# Minibinder design review: a Zixibacteria methyltransferase

The target was methylated-DNA--protein-cysteine methyltransferase from unclassified candidate division Zixibacteria, possibly a single domain of it.

Target sequence: MMKLYIDTYSDRKFGKLVVAVTEKGLRLFSYGEKTALKKFIKHAKKYNLMPVEGNGKTRNIKKQLIEYFHDKRRSFSVKLDIGYLSPFTRRVLKAACKIPYGEIATYGQLACRAGSPGASRAVGQMMAKNPIPIVIPCHRVIGSNGSLTGFGGGLGLKKRLLEKEGIVVRKGMVVRD

Starting binder: MSFIKIFAILFQLLMFLEQIKKNPDARKEFKEKIEKLMEQFDGNSDFYEVVIEVLEDFKDQLK

The predicted pose of the binder on its target:
């Protein structure tokens, strides 16, 4: 049974975060311990993963998260464990990873970049179920009209992440200038 | 009780659930153990609502 190394990080501004790492890389990320408990237990059962206390395996990603939240890092250099996902899902998530800090893309643009123009609804569902938010920057993906949608951590947190990255959000809409 | 300890306990219970799904007598015993654990949780815990929800889900899978 492959081990799932679980660790937490508490940020004064963004709250409690939970990360999980396997031998293949960063596997899961969640905002809040309550949400993480629900999501990670079901995931560990589904994929036959043995949860264990994090240590050296989680140290690097915690360091990078701390740097990101303290405005000392704009991109992540961690291996992702997403090979268990379908080829289409992996293409969409990898395309999302290419959206730079402080920039945005629509669900339709992401679908096109993933090789499936017209699949924006499916992409939206994938962004809502993103197993590794922040590192895979689903908060940077928005509706074609600029609306914030499809974020597993709640729209309030999505707004705060966008604003942290220098993107103006007013009345639930990204303001592009 | 720490998040990791709660996680480990609930995961062990979930894995045991798969072993007893085919045994009606074991299902009753497991449901009783879950109910007893639910009685032991303090309503003041940050995890109380989530733990109860997860335990109820485990119990429902035995129907």
């Amino acid at each position: 049974m492959m081990k799932l190394y679980i660790d937490t990080y508490s940020d004064r501004k963004f709250g409690k975060l939970v990360v999980a790492v396997t031998e293949k890389g960063l596997r899961l990320f969640s905002y809040g311990e309550k949400t993480a408990l629900k999501k990670f237990i079901k995931h560990a059962k589904k994929y036959n993963l043995m949860p264990v206390e994090g240590n050296g395996k989680t140290r690097n990603i915690k360091k990078q998260l701390i740097e990101y939240f303290h405005d000392k890092r704009r991109s992540f250099s961690v291996k992702l464990d997403i090979g268990y996902l379908s080829p289409f899902t992996r293409r969409v998530l990898k395309a999302a990873c290419k959206i730079p800090y402080g920039e945005i893309a629509t669900y339709g643009q992401l679908a096109c970049r993933a090789g499936s123009p017209g699949a924006s609804r499916a992409v939206g569902q994938m962004m809502a179920k993103n197993p590794i938010p922040i590192v895979i920057p689903c908060h940077r993906v928005i509706g074609s009209n600029g609306s914030l949608t499809g974020f597993g951590g709640g729209l309030g947190l999505k707004k705060r992440l966008l604003e942290k990255e220098g993107i103006v959000v007013r009345k639930g809409m990204v303001v592009r200038d | 009780m720490s998040f990791i300890k709660i996680f480990a306990i609930l995961f062990q219970l979930l894995m045991f659930l798969e072993q007893i799904k085919k045994n009606p007598d074991a299902r009753k015993e497991f449901k009783e153990k879950i109910e007893k654990l639910m009685e032991q949780f303090d309503g003041n815990s940050d995890f109380y609502e989530v733990v109860i929800e997860v335990l109820e889900d485990f119990k429902d899978q035995l129907k």

Binding was never measured; all structures and outcomes here are computational predictions.

## 1. F3A+V51L

Assessment of F3A+V51L suggested poorer predicted binding than the starting binder, which remained the reference. Binder F3, in helix 1, had packed against target V18, E33, A36 and L37, while V51, in helix 3, only grazed L37. The mutant could not be placed reliably. Alanine probably left the F3 site underfilled, although neither swap was tested alone.

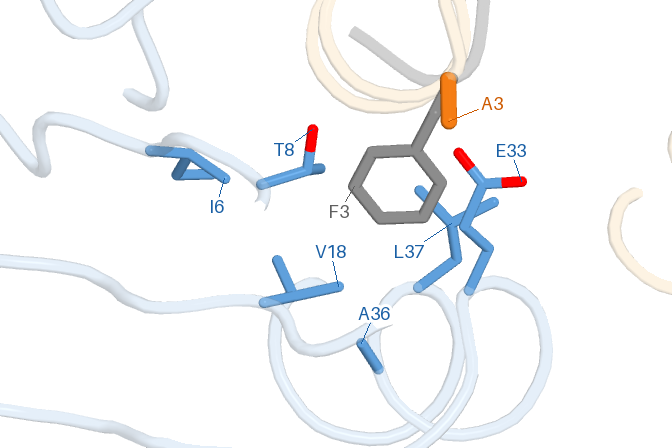
F3A beside target V18, E33, A36 and L37, with the old side chain gray, the new one orange and target residues blue. In every panel, a dashed line is a polar contact in that particular model; the text counts only contacts that most of the models share.

## 2. F7M+L14M

Predicted affinity for F7M+L14M showed no real departure from the reference, so neither swap was kept. In helix 1, binder M7 covered the same hydrophobic patch as phenylalanine: target I6, L37, F40, I41 and P51. Binder M14 retained target K45 and added I41, while binder I4 lost target I6. The patch apparently did not require an aromatic ring.

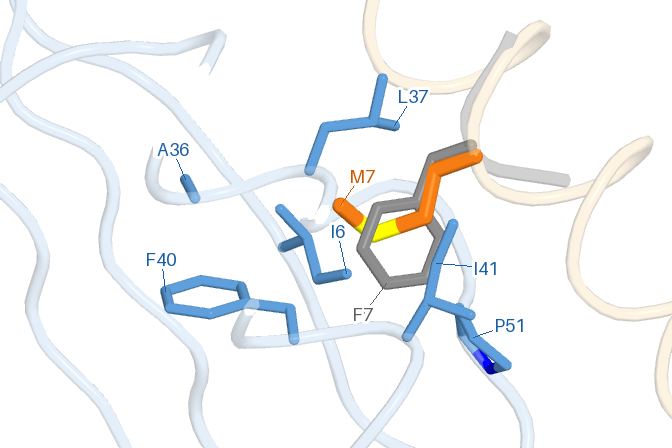
F7M with target I6, L37, F40, I41 and P51.

## 3. F11M+E18M

The F11M+E18M mutant was predicted to bind about as strongly as the reference, which stayed. Binder F11 had rested on target A44, M50 and P51; methionine kept only P51. Replacing binder E18 removed a salt bridge to target K45. New packing by binder M15 on target M50, and binder F47 on target L37, may have compensated.

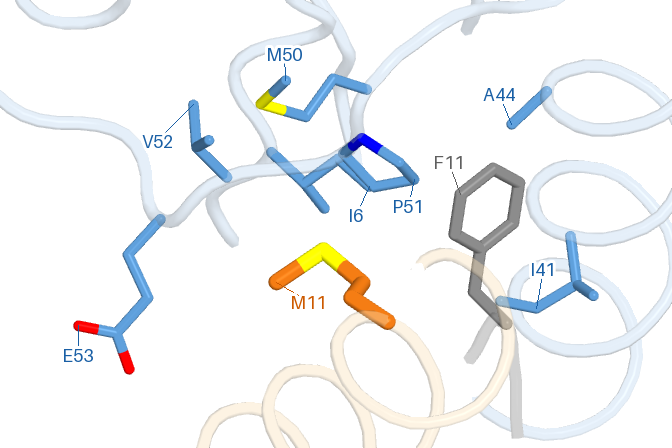
F11M with target A44, M50 and P51.

## 4. F3R+I6V

Once F3R+I6V was in the sequence, predicted affinity was lower, and the reference stood. No dependable pose emerged. Arginine brought charge to the largely nonpolar site around binder F3, and valine shortened binder I6, which had lain against target L37. Either could have disturbed the packing of helix 1.

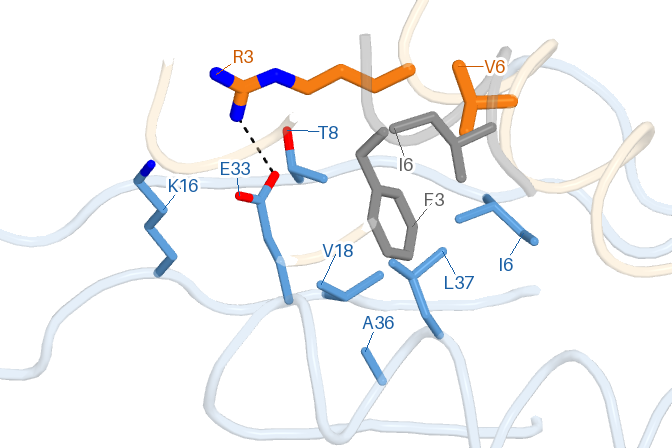
F3R and I6V near target V18, E33, A36 and L37.

## 5. F11H+E49R

Modelling F11H+E49R suggested essentially unchanged binding, and the pair was set aside. Binder H11 kept target A44 and P51, lost M50 and hydrogen-bonded to the L49 backbone. In helix 3, reversing the charge of binder E49 removed its salt bridge to target K34. Either these changes offset each other or they mattered little.

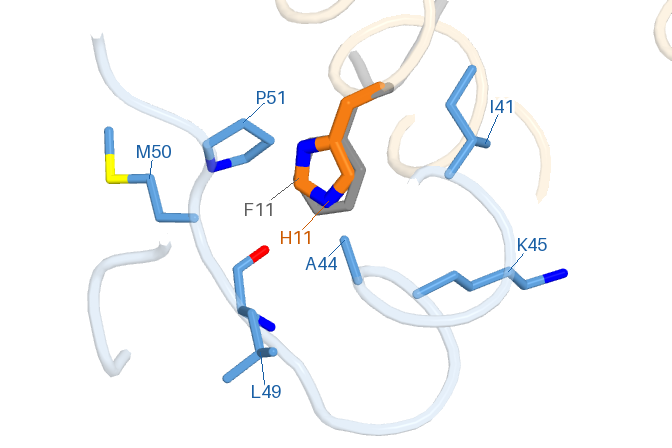
F11H with target A44, L49, M50 and P51.

## 6. F7L

Predicted affinity for F7L was an improvement over the reference, and this mutant took its place. Binder L7 met the same target residues as phenylalanine: I6, L37, F40, I41 and P51. Binder K21 no longer sat near the like-charged target K45, but that had also happened in mutants 3 and 5 without benefit. The contacts therefore did not explain the gain; leucine, a good helix former, may simply have fitted more comfortably.

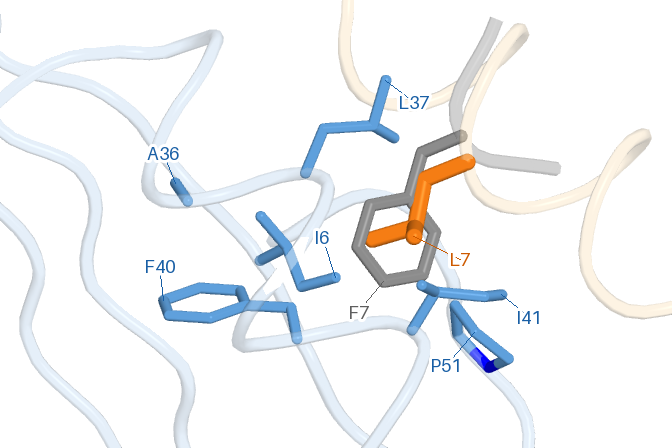
F7L with target I6, L37, F40, I41 and P51.

## 7. F3R+E53Q

The F3R+E53Q mutant was predicted to bind far less strongly than the F7L reference and was discarded. Its position on the target was uncertain. Arginine again displaced the nonpolar binder F3, while glutamine removed the charge that binder E53 used to pair with target K38. Both arginine mutants declined, which suggested a poor match at position 3, though each carried a second swap.

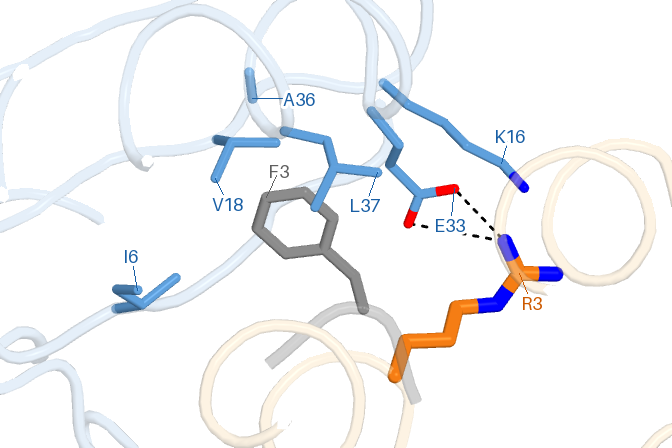
F3R near target I6, V18, E33, A36 and L37.

## 8. F11M+F47S

With F11M+F47S in place, expected affinity was lower, so the reference held. The binder shifted: M11 left target M1, A44, L49 and M50 and settled on the patch around target L37 and F40. Binder S47 hydrogen-bonded to target K16, whereas phenylalanine had packed on E33, and binder F3 lost target V18 and L37. F11M had been tolerated in mutant 3, making the lost F47 ring the likelier cause, although the backgrounds differed.

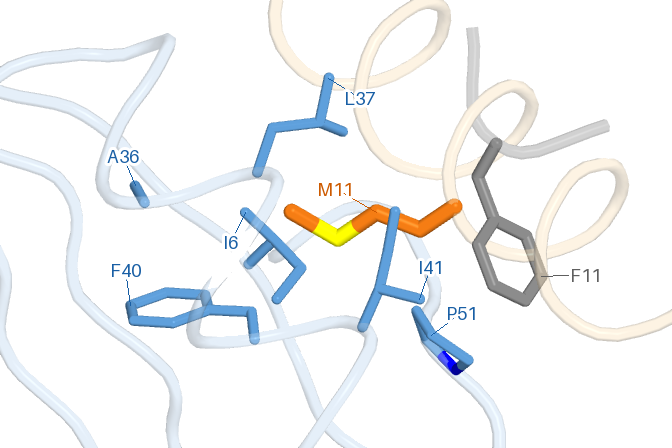
F11M with target I6, L37, F40, I41 and P51, the old binder overlaid on the new pose.

## 9. L10E+D46S

Evaluation of L10E+D46S pointed to much poorer predicted binding, with no trustworthy pose, and both swaps were dropped. Binder L10 had packed on target L37 and I41, hydrophobic side chains that offer a carboxylate no partner. Binder D46, in a loop, had made a backbone hydrogen bond to target K34, which serine could in principle retain. The glutamate was thus the more plausible problem.

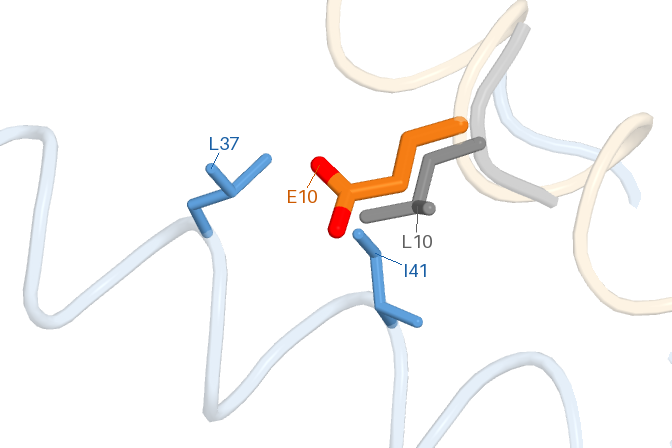
L10E near target L37 and I41.

## 10. L10V

Predicted affinity for L10V marked a decline from the reference, which was retained. Even this conservative swap left the binding mode unresolved. Valine is shorter than leucine and less suited to a helix, so it may have fallen short of target L37 and I41 or unsettled helix 1. Hydrophobicity alone did not appear sufficient here.

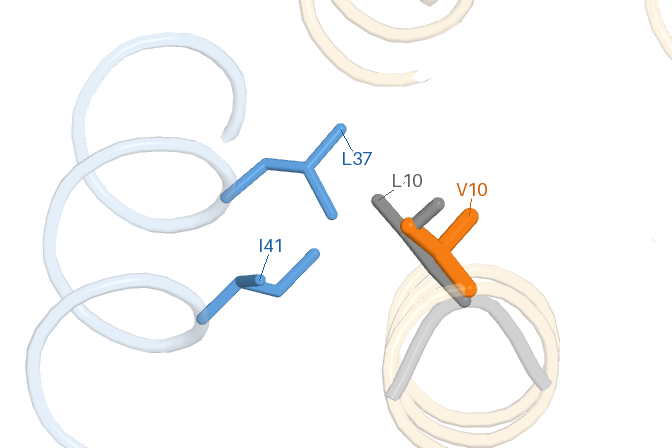
L10V near target L37 and I41.

## 11. F11L+F58D

The F11L+F58D mutant was expected to bind less strongly than the reference and went no further. Binder F11 had spanned target M1, I41, A44, L49, M50 and P51, and binder F58, in helix 3, had leaned on target K45. The mutant had no well-defined pose. Reduced coverage at position 11, or a charge disrupting packing around position 58, could have been responsible.

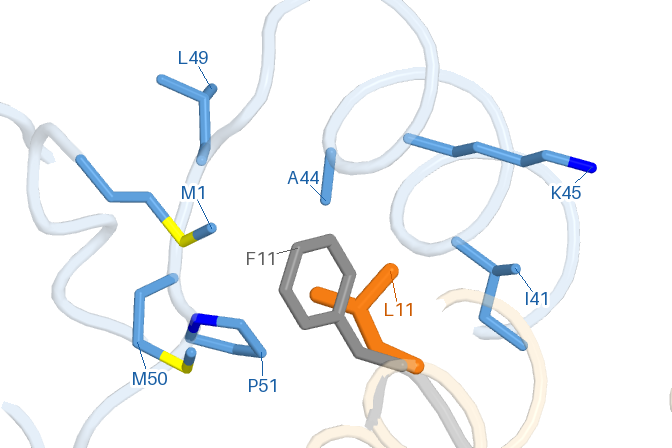
F11L near target M1, A44, L49, M50 and P51.

## 12. F3Y+L10H

Once F3Y+L10H was introduced, predicted affinity was far lower, leaving the reference unchanged. The model could not settle on a placement. Both swaps added polarity to hydrophobic contacts: a hydroxyl near target V18 and A36, and an imidazole facing target L37 and I41. Their shares were not separable, but every replacement of binder L10 had accompanied a decline.

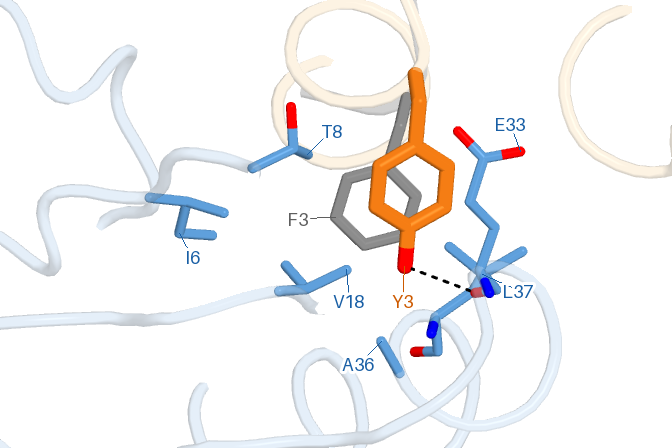
F3Y near target I6, V18, E33, A36 and L37.

## 13. L14H+M15L

Assessment of L14H+M15L suggested much better predicted binding, and this mutant became the reference. Binder L14 had touched target I41; histidine lay against K45 instead. Binder L15 packed on target M1, which methionine had only brushed. The salt bridge to target K45 passed from binder E18 to D57, and binder F3 gained target F40. Histidine may have suited the partly polar lysine surroundings while leucine firmed up the edge, but neither swap was isolated.

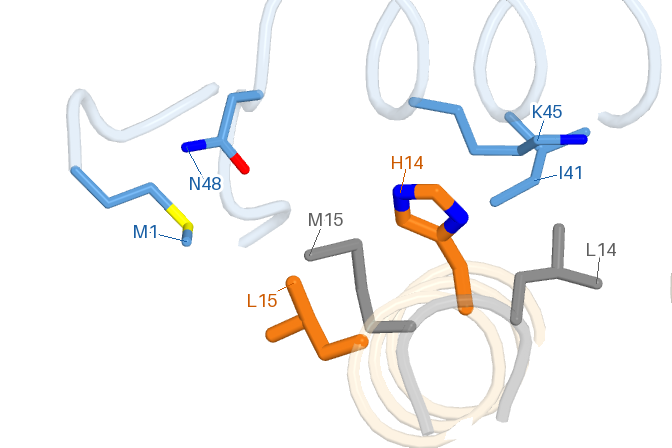
L14H and M15L with target M1, I41, K45 and N48.

## 14. F11W+E53F

Predicted affinity for F11W+E53F showed a steep decline from the new reference, and the pair was rejected. Binder W11 kept the contacts of phenylalanine and added target K45 and N48, but binder L15 lost target M1. Binder F53 packed on target K38 where glutamate had formed a salt bridge. Crowding by tryptophan or the lost charge pair may have outweighed the extra contact; mutant 7 had also removed that charge.

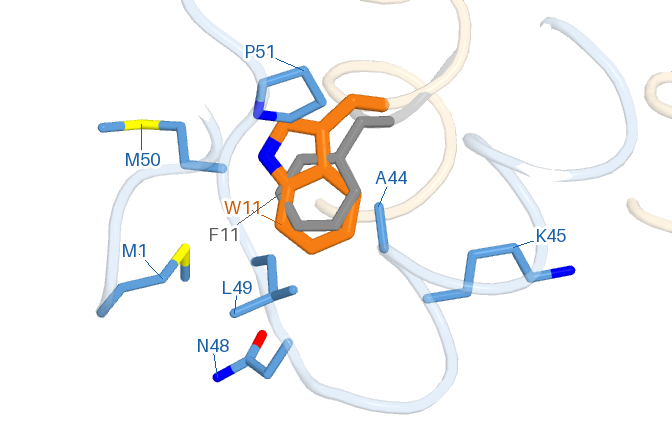
F11W with target M1, A44, K45, N48, L49, M50 and P51.

## 15. F3L+N23D

The F3L+N23D mutant was predicted to bind more strongly than the reference and replaced it. Binder L3 kept target V18, E33 and L37 but gave up I6, A36 and F40, and binder L7 also lost target I6. Loop position 23 had no lasting contact with the target as either residue. The contacts did not account for the improvement, which could have come from an easier fit of leucine or an indirect effect of aspartate.

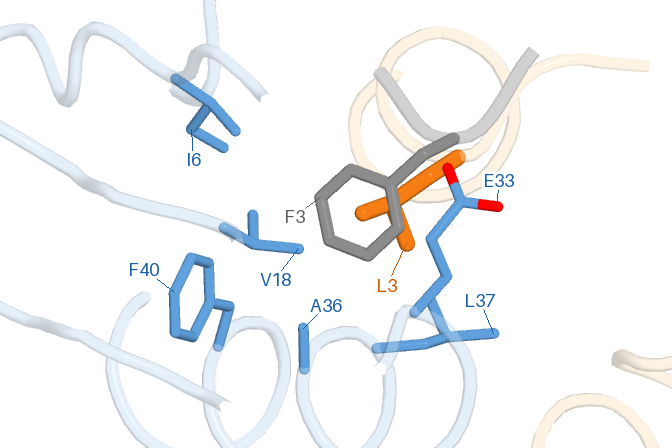
F3L with target I6, V18, E33, A36, L37 and F40.

## 16. F58M

With F58M in the sequence, predicted affinity was about the same, and phenylalanine stayed. Binder F58 had packed on target K45, whereas methionine made no persistent contact with the target. That packing therefore seemed dispensable, at least with another nonpolar residue in its place.

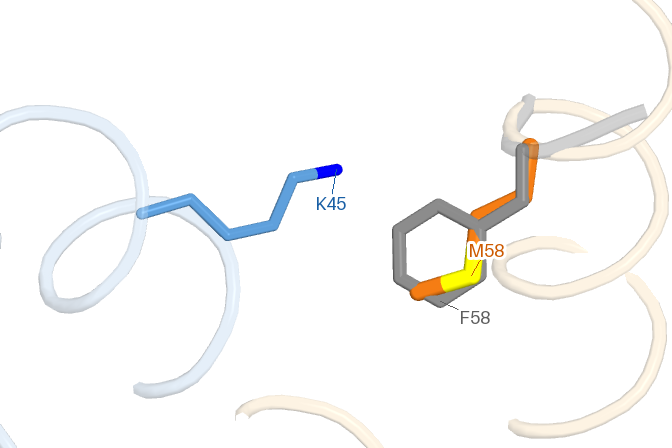
F58M near target K45.

## 17. Q61E

Modelling Q61E suggested poorer binding, so the swap was not adopted. Binder Q61, in helix 3, had only skimmed target K45, and glutamate formed a salt bridge with it. However, binder D57 lost its own bridge to that lysine and binder E49 lost its bridge to target K34, although binder D46 gained a backbone hydrogen bond there. The added acid appeared to compete for a lysine that was already paired.

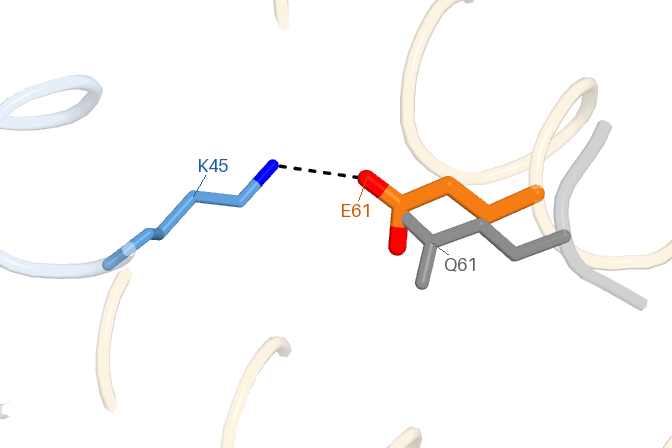
Q61E with target K45.

## Final design and interface preferences

The best design was mutant 15, carrying F3L+F7L+L14H+M15L+N23D. It was predicted to bind far better than the starting binder, with a confidently modelled interface.

Final binder: MSLIKILAILFQLHLFLEQIKKDPDARKEFKEKIEKLMEQFDGNSDFYEVVIEVLEDFKDQLK

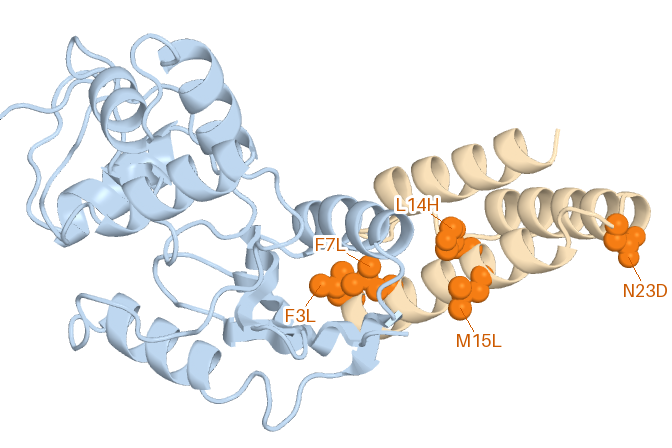
The final complex, with the target pale blue, the binder pale orange and side chains that differ from the start as orange spheres.

The predictions favored a hydrophobic helix 1 laid across target V18, L37, F40, I41 and P51, with leucines at binder positions 3, 7 and 10. The evidence was direct at positions 7 and 10, while L3 arrived together with D23. Further along, they favored H14 and L15 as a pair, against target K45 and M1. Binder F11 covered the surface around target A44, M50 and P51, and no mutant replacing it did better.

On helix 3, binder F47 and V50 packed near target K34 and L37, and the acids E49, E53 and D57 paired with target K34, K38 and K45, respectively. E53 and F47 looked worth preserving, though each was changed only alongside another swap; E49 and F58 seemed more forgiving.

The predictions argued against very small or polar residues at position 3, against shortening L10 or making it polar, and against an extra acid at position 61. More contact did not reliably mean better predicted binding, and a new salt bridge had to be weighed against those it displaced.